Substitutions in a minibinder designed against an Ignisphaera aggregans endonuclease

The chosen site on this Ignisphaera aggregans endonuclease posed a mixed chemical problem. Aromatic and aliphatic side chains lay among charged groups and an accessible strand backbone, so a binder had to cover nonpolar surface while accommodating polar atoms. All structures and binding effects described here came from computation, not experiment.

Target sequence: MLKTLSEASIVESLYKKLASVGFTVYKNYRVLEYEIDVLALENGGSRPIIHVFEVKTRVKPRLIKQLYRRIPFSDYIYVVIPYTLLAHVYRKIERMFGIVIYYNDDFYIVKQPEFLNNGKNVCKIAIKFSEPSSCSFM

Starting 85-residue binder: EVLEPEDDEELIEALRELLEELRNNRFDFRHLRRYFPPPGGDDGPDRRRREAEFKEEEAQERELLRDMLEDLLREYERRRREREQ

Co-folded model of the target and the binder:
Amino acid sequence: MLKTLSEASIVESLYKKLASVGFTVYKNYRVLEYEIDVLALENGGSRPIIHVFEVKTRVKPRLIKQLYRRIPFSDYIYVVIPYTLLAHVYRKIERMFGIVIYYNDDFYIVKQPEFLNNGKNVCKIAIKFSEPSSCSFM
Amino acid sequence: EVLEPEDDEELIEALRELLEELRNNRFDFRHLRRYFPPPGGDDGPDRRRREAEFKEEEAQERELLRDMLEDLLREYERRRREREQ
């Protein structure tokens, strides 16, 4: 039967899997007043493409608000959930957000996010709030 | 952080819908590695072998997802029956 999974263990697994496919990856990355569970940079040529992953083991009503707050600095936004939450979430997440499920120590995309083209703003926002490590990758 | 469970009937219907979408190849399910393919590596002679490997992996993963959703559907159906008794 399913074990109760911690968000931290899923974050660690996701970090390792994204790094293994070639992303530059950060865990628990601070942007503004938020801590992003996993931030991944894709080589996009002229600038990195910013992928933001929010990991949840339980779905609360304020999840949608949390995802919206990531829009100003993200190119792609995903919610990452254990597979047992898929039926609960699939119809409730806005089209712009992707869905990643965690199953058997691996990850699957079940809904693609839209490209928001806001990754160009991450350094501008980070500089404004004196978090220069947010821009070191740019 | 707990969301109240939805009605078991809603969850059962949602799972049946997902299974139907999967059967009709309308559900965009991909392993993370294939959604974000590794950089480089167009080694001409290995290309067809890699394509065949990807197709086999995709078929296995769709079977895995179907089995996973069917197991979850049976669990919710069992829960609903227990509540009705």

Initially, the binder's first helix lay against target residues L86, A87, H88, Y90 and R91. A loop followed the target strand around F107 and I109, and the second helix covered target Y83, T84, I101 and Y103. Each round was compared with the parent sequence, meaning the best design up to that point.

1. When L to I at position 3 and E to S at position 61 were applied, predicted binding stayed about the same, and the parent sequence was kept. Binder L3, near the N terminus, had only grazed target H88, and I3 found no steady partner. In the second helix, S61 brushed target Y108 as lightly as E61 had, so little was apparently at stake in either exchange.

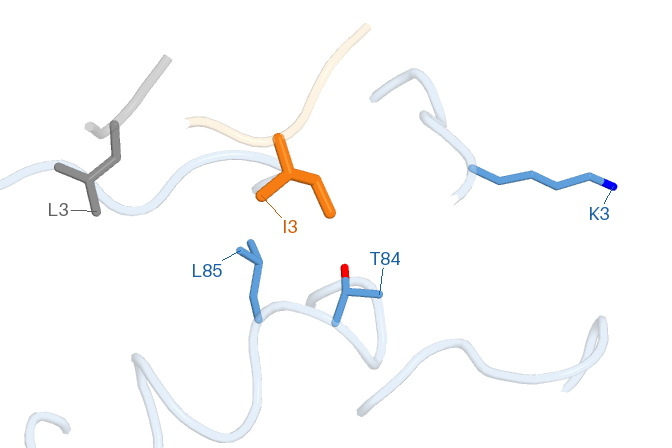
L to I at position 3 near target K3, T84 and L85, with the old binder overlaid on the new pose and, as in all close-ups, the old side chain gray, the new orange and target residues blue. In every panel, a dashed line is a polar contact in that particular model; the discussion ignores those that don't recur across predictions.

2. This round concerned R to P at position 34. It was predicted to help binding and was carried forward. Binder R34 had made no steady target contact, whereas P34 packed against target F23 and E42, and binder L32 gained contact with target F53. Proline probably supplied a compact nonpolar surface and may also have stiffened the loop.

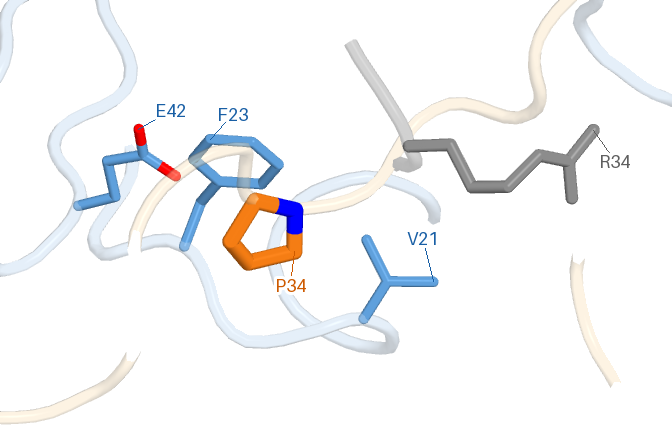
R to P at position 34 with target V21, F23 and E42, the old binder overlaid on the new pose.

3. Together, V to N at position 2, R to L at position 30 and E to R at position 61 made the binder a better predicted partner, and all entered the parent sequence. Binder R61 kept the packing on target Y108 and added a salt bridge to D106 and a hydrogen bond to the F107 backbone, although it approached the like-charged K17. Binder L30 lost the backbone hydrogen bond to target I109 and the packing on Q112, while N2 lost only glancing contacts. The new polar bonds may have outweighed these losses, but no substitution was isolated.

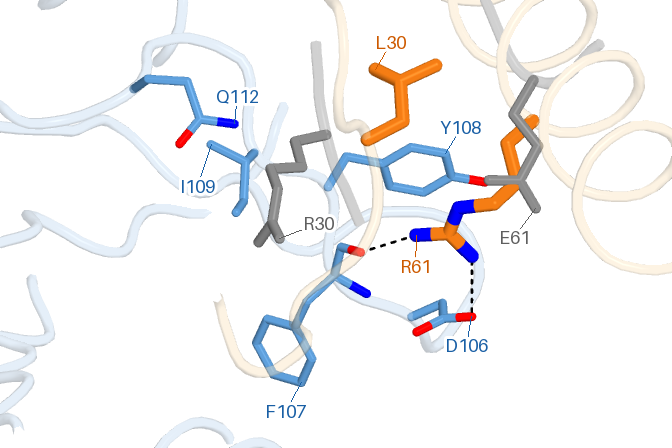
E to R at position 61 and R to L at position 30, with target D106, F107, Y108, I109 and Q112.

4. With E to N at position 13, R to N at position 61 and L to F at position 72, binding was expected to weaken greatly, and the set was discarded. Binder N13 lost the salt bridge to target R91. The short, neutral N61 still packed on target Y108 but no longer bonded to D106 or F107. Binder F72 extended its contact from target Y83 to L2 and T84, which apparently did not compensate, although the cost could not be apportioned.

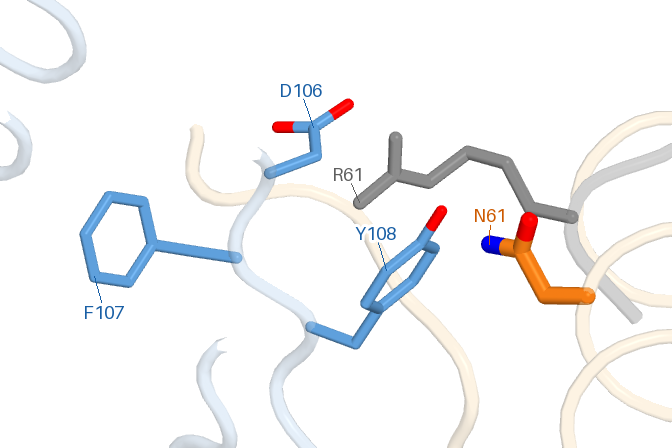
R to N at position 61 with target D106, F107 and Y108.

5. The next substitution was Y to L at position 35. It severely hurt predicted binding and was rejected. In the loop, binder Y35 had packed on target H51 and Y76 and hydrogen-bonded to Y78 and Q112, while its backbone bonded to E42. Binder L35 instead lay against target L18, F53 and I109 in a shifted pose. This partly polar pocket seemed to need the ring and hydroxyl of tyrosine, which leucine lacks.

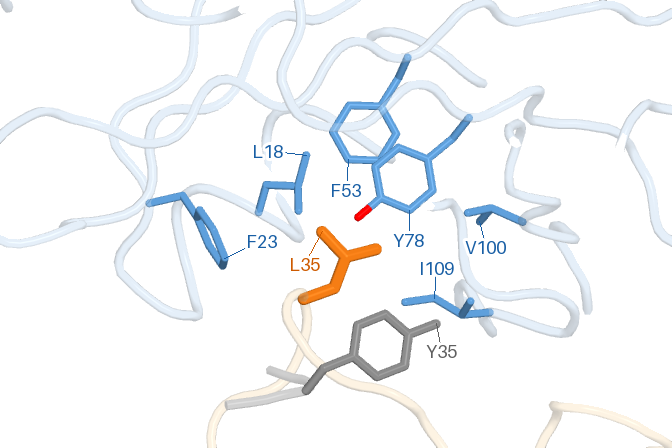
Y to L at position 35 with target L18, F23, F53, Y78, V100 and I109, the old binder overlaid on the new pose.

6. Carrying E to I at position 13 and L to Q at position 32, the binder was modelled to bind far worse, so the parent sequence stood. Binder L32 had occupied a hydrophobic pocket formed by target L18, F53, V100, F107 and I109. Q32 made no steady contact, and the pose moved. A polar amide is poorly suited to such a pocket and was the likelier cause, but I13 also gave up the salt bridge to target R91.

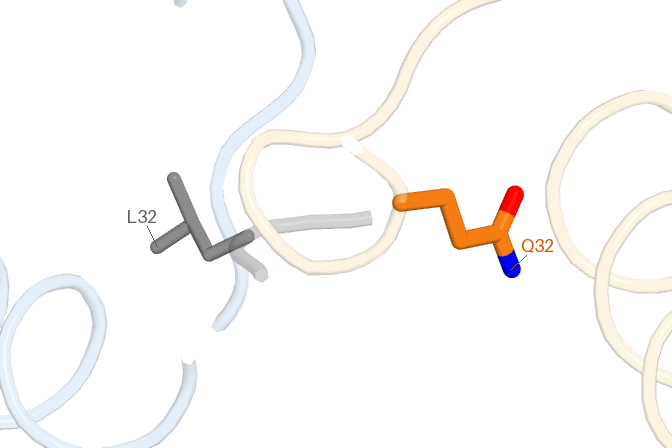
L to Q at position 32, the old binder overlaid on the new pose, with no target residue close enough to draw.

7. When R to E at position 33 was applied, predicted binding weakened sharply, and the substitution was dropped. Binder R33 had only brushed target V21 and F23, yet the variant could not be placed on the target with confidence. Those light contacts did not explain the result; charge reversal may have disturbed the loop itself.

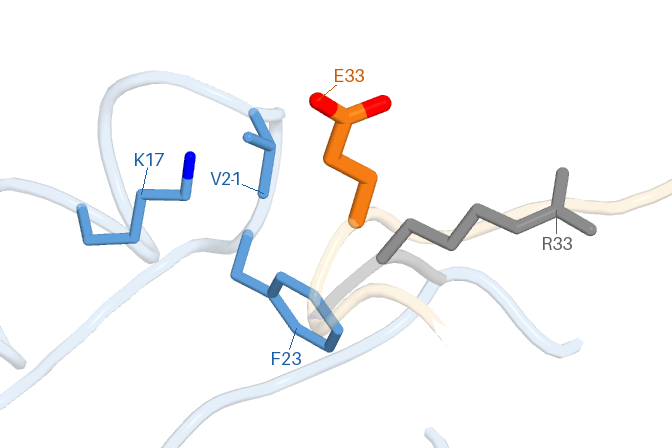
R to E at position 33 with target K17, V21 and F23.

8. This round paired E to N at position 1 with F to V at position 29. The pair helped predicted binding and joined the parent sequence. Binder F29 had packed on target I109, whereas the smaller V29 rested on Y103 and Y108 in a shifted pose. Binder L30 regained the backbone hydrogen bond to target I109, and binder F27 gained packing on target L86 and Y90, although the salt bridge from binder E13 to target R91 disappeared. N1, previously without a steady partner, just reached target K92. A better-seated loop was a plausible explanation, but neither substitution was tested alone.

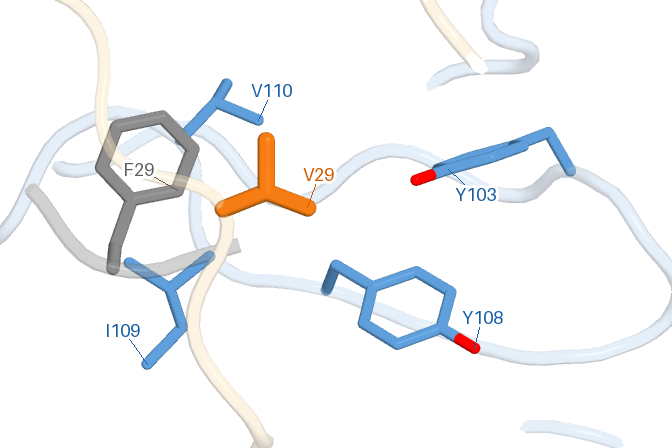
F to V at position 29 with target Y103, Y108, I109 and V110, the old binder overlaid on the new pose.

9. A to V at position 14 and L to F at position 64 gave a binder predicted to bind worse, and neither was retained. In the first helix, V14 extended the contact with target A87 to Y90 and R91. In the second, L64 had packed on target Y103 and N104, but F64 only skimmed Y103 and Y108. Binder V29 also lost its packing, suggesting that added bulk at one or both positions had displaced the loop.

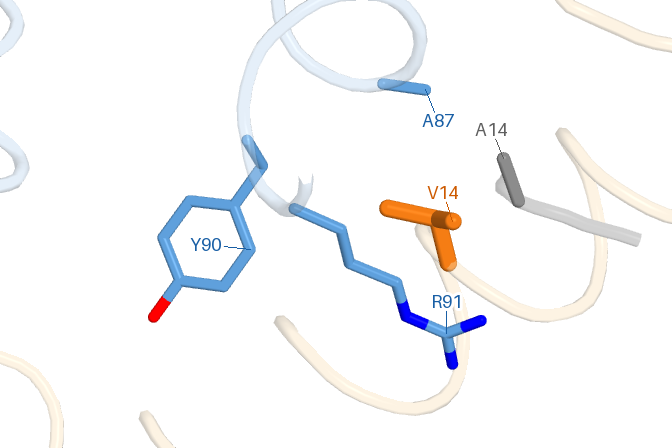
A to V at position 14 with target A87, Y90 and R91.

10. With F to W at position 27 and E to P at position 75, binding was expected to weaken greatly, and the parent sequence was kept. Binder F27 had packed on target L86, Y90 and V110, but W27 retained only V110 as the pose shifted. Position 75 had no steady target contact in either form. The indole may have been too large, proline may have disrupted the second helix, or both.

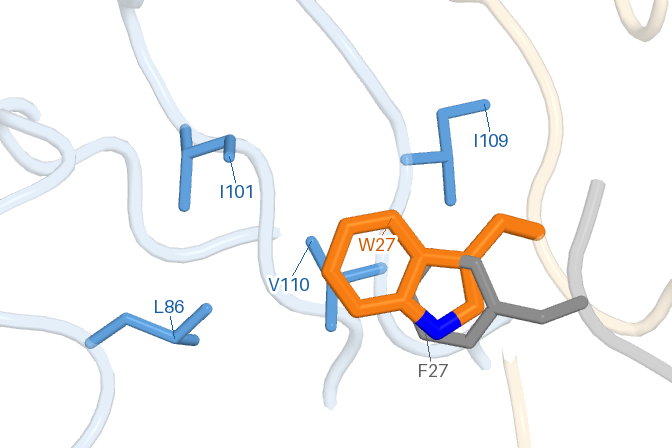
F to W at position 27 with target L86, I101, I109 and V110, the old binder overlaid on the new pose.

11. The substitution examined next was E to R at position 4. It greatly hurt predicted binding and was rejected. Binder E4 had grazed target V59, and R4 had no steady partner. Farther away, binder F27 lost target L86, V29 lost target Y103, and F36 lost its backbone hydrogen bond to target E42. The local contacts did not account for so large an effect.

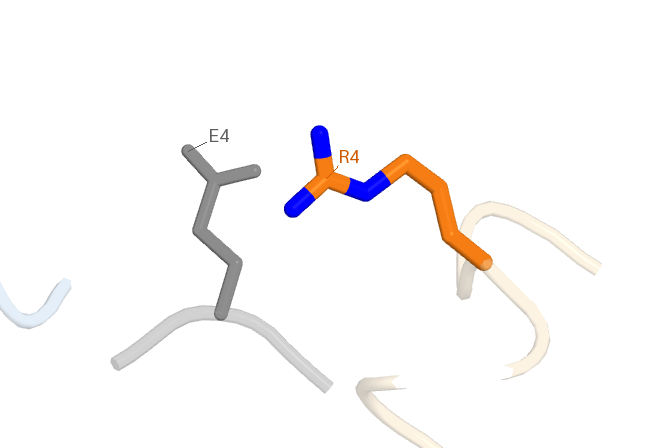
E to R at position 4, the old binder overlaid on the new pose, with no target residue close enough to draw.

12. L to F at position 3 left the binder's predicted binding about the same and was not adopted. In this parent sequence, binder L3 had packed on target V59 and K92, whereas F3 only brushed H88. Together with round 1, this suggested that the identity of the hydrophobic residue here mattered little.

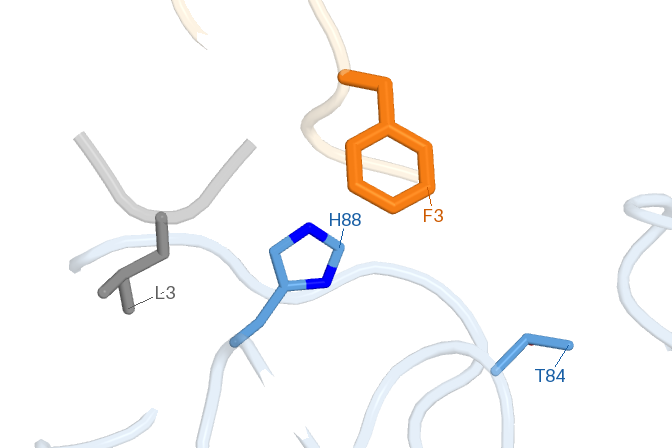
L to F at position 3 with target T84 and H88, the old binder overlaid on the new pose.

13. When E to R at position 4, R to E at position 33 and M to V at position 68 were combined, predicted binding fell steeply, and all were discarded. Binder R4 again had no steady partner, while E33 formed a salt bridge with target K17 and packed on V21. Binder V68 kept the methionine's contacts with target Y83 and Y103. Each charge reversal had already been damaging alone, so little could be inferred about valine.

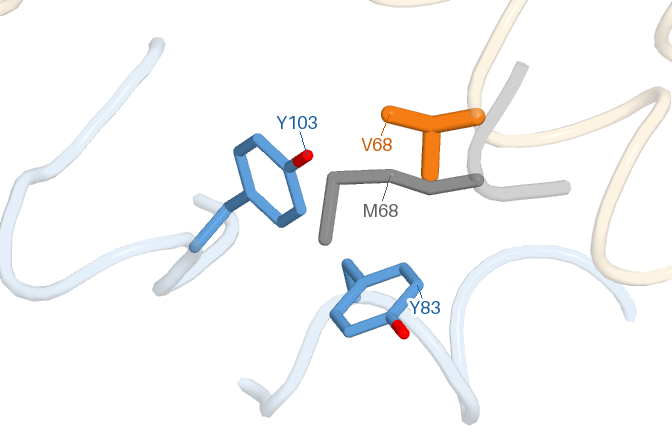
M to V at position 68 with target Y83 and Y103.

14. This round combined F to I at position 27 with D to R at position 28. The pair was predicted to help binding and was carried forward. Binder I27 kept the packing on target Y90 but gave up L86 and V110, and R28 skimmed target I109 and V110 just as D28 had. The contacts did not explain the gain, which could not be assigned to either substitution.

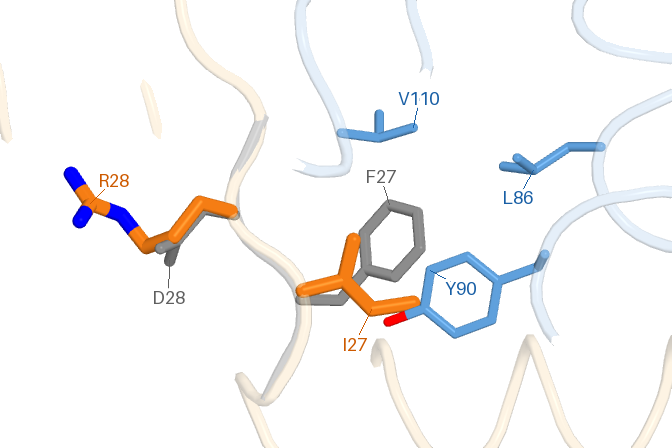
F to I at position 27 and D to R at position 28, with target L86, Y90 and V110.

15. With E to M at position 17, the binder was modelled to bind essentially no differently, and the parent sequence remained. In the first helix, binder E17 had formed a salt bridge with target R91, and M17 packed against that arginine instead. Nonpolar contact apparently served about as well as the ion pair.

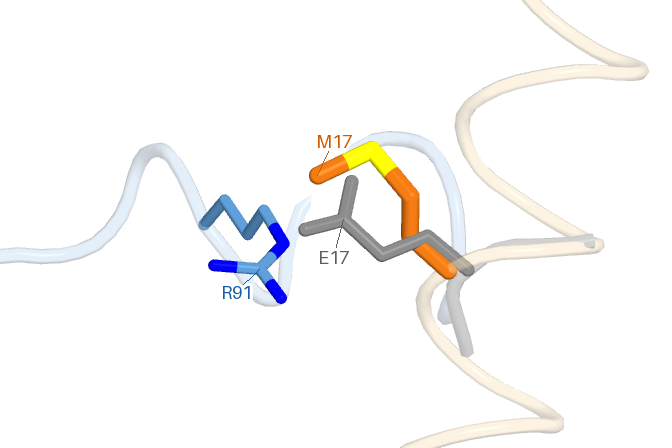
E to M at position 17 with target R91.

16. When N to D at position 2 and R to M at position 61 were applied, predicted binding weakened, and neither was kept. Position 2 had no steady target contact before or after. Binder R61 by then only packed on target Y108, as did M61, so no salt bridge was lost. However, binder L64, L65 and L72 lost contact with target Y103, I101 and L2, respectively, suggesting a less well seated second helix.

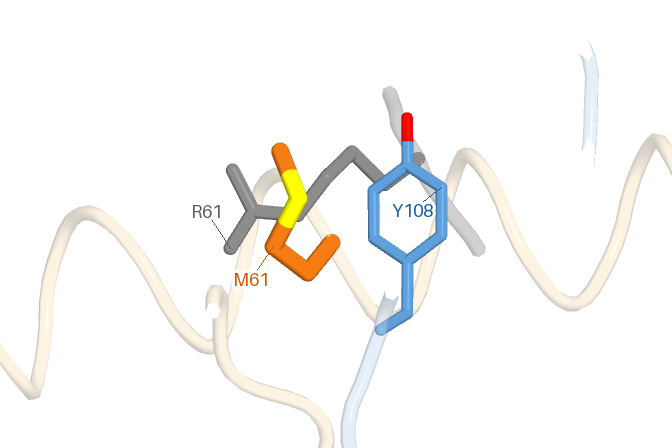
R to M at position 61 with target Y108.

17. L to Y at position 30, F to V at position 36 and L to I at position 69 made the binder a far poorer predicted partner and were rejected. Binder Y30 preserved the backbone bond to target I109 and the packing on Q112, and I69 lost only a faint contact with target Y83. Binder F36 had packed on target E42, G44 and I49 and bonded to E42 through its backbone, whereas V36 made no steady contact. Neighboring binder Y35 also lost target H51 and Y76. Removal of the ring at position 36 was the likeliest cause, though it was not isolated.

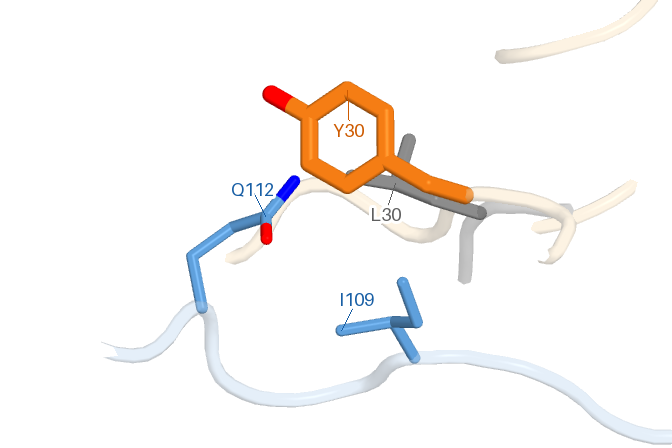
L to Y at position 30 with target I109 and Q112.

The best design overall came from round 14 and also carried the substitutions of rounds 2, 3 and 8. It was predicted to bind far better than the starting binder, with a confidently modelled interface.

Final sequence: NNLEPEDDEELIEALRELLEELRNNRIRVLHLRPYFPPPGGDDGPDRRRREAEFKEEEAQRRELLRDMLEDLLREYERRRREREQ

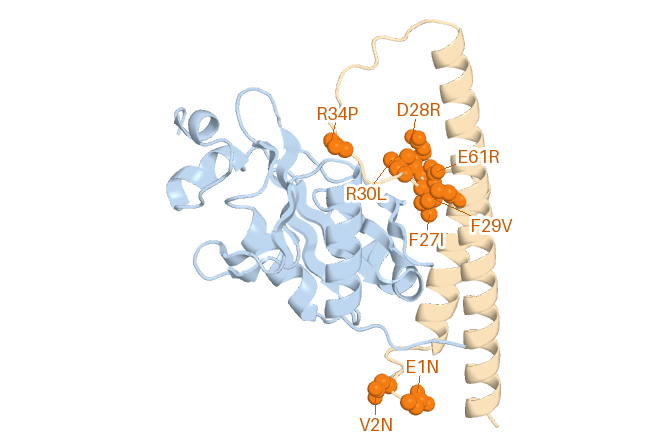
The whole final complex, with the target pale blue, the binder pale orange and side chains differing from the start shown as orange spheres.

For this target, the predictions favored an interface centered on the binder loop. Tyrosine at position 35, against target H51 and Y76, and proline at 34, against V21, F23 and E42, were supported by single substitutions. Combined substitutions pointed to leucine at 32 in the pocket of target L18, V100, F107 and I109, phenylalanine at 36 beside I49, and modest aliphatic side chains at 27 and 29, against Y90 and Y108. The backbone at position 30 paired with target I109. On the flanks, nonpolar binder residues 11, 14, 15 and 18 covered the target helix from L86 to Y90, while 64, 65, 68 and 72 covered Y83, T84, I101 and Y103. Arginine at 61 was tentatively preferred, and positions 3 and 17 tolerated the alternatives tried.

The predictions disfavored leucine at position 35 and charge reversal at 4 or 33. With less certainty, they also argued against a polar residue at 32, a small one at 36, added bulk at 14, 27 or 64, and proline within the second helix.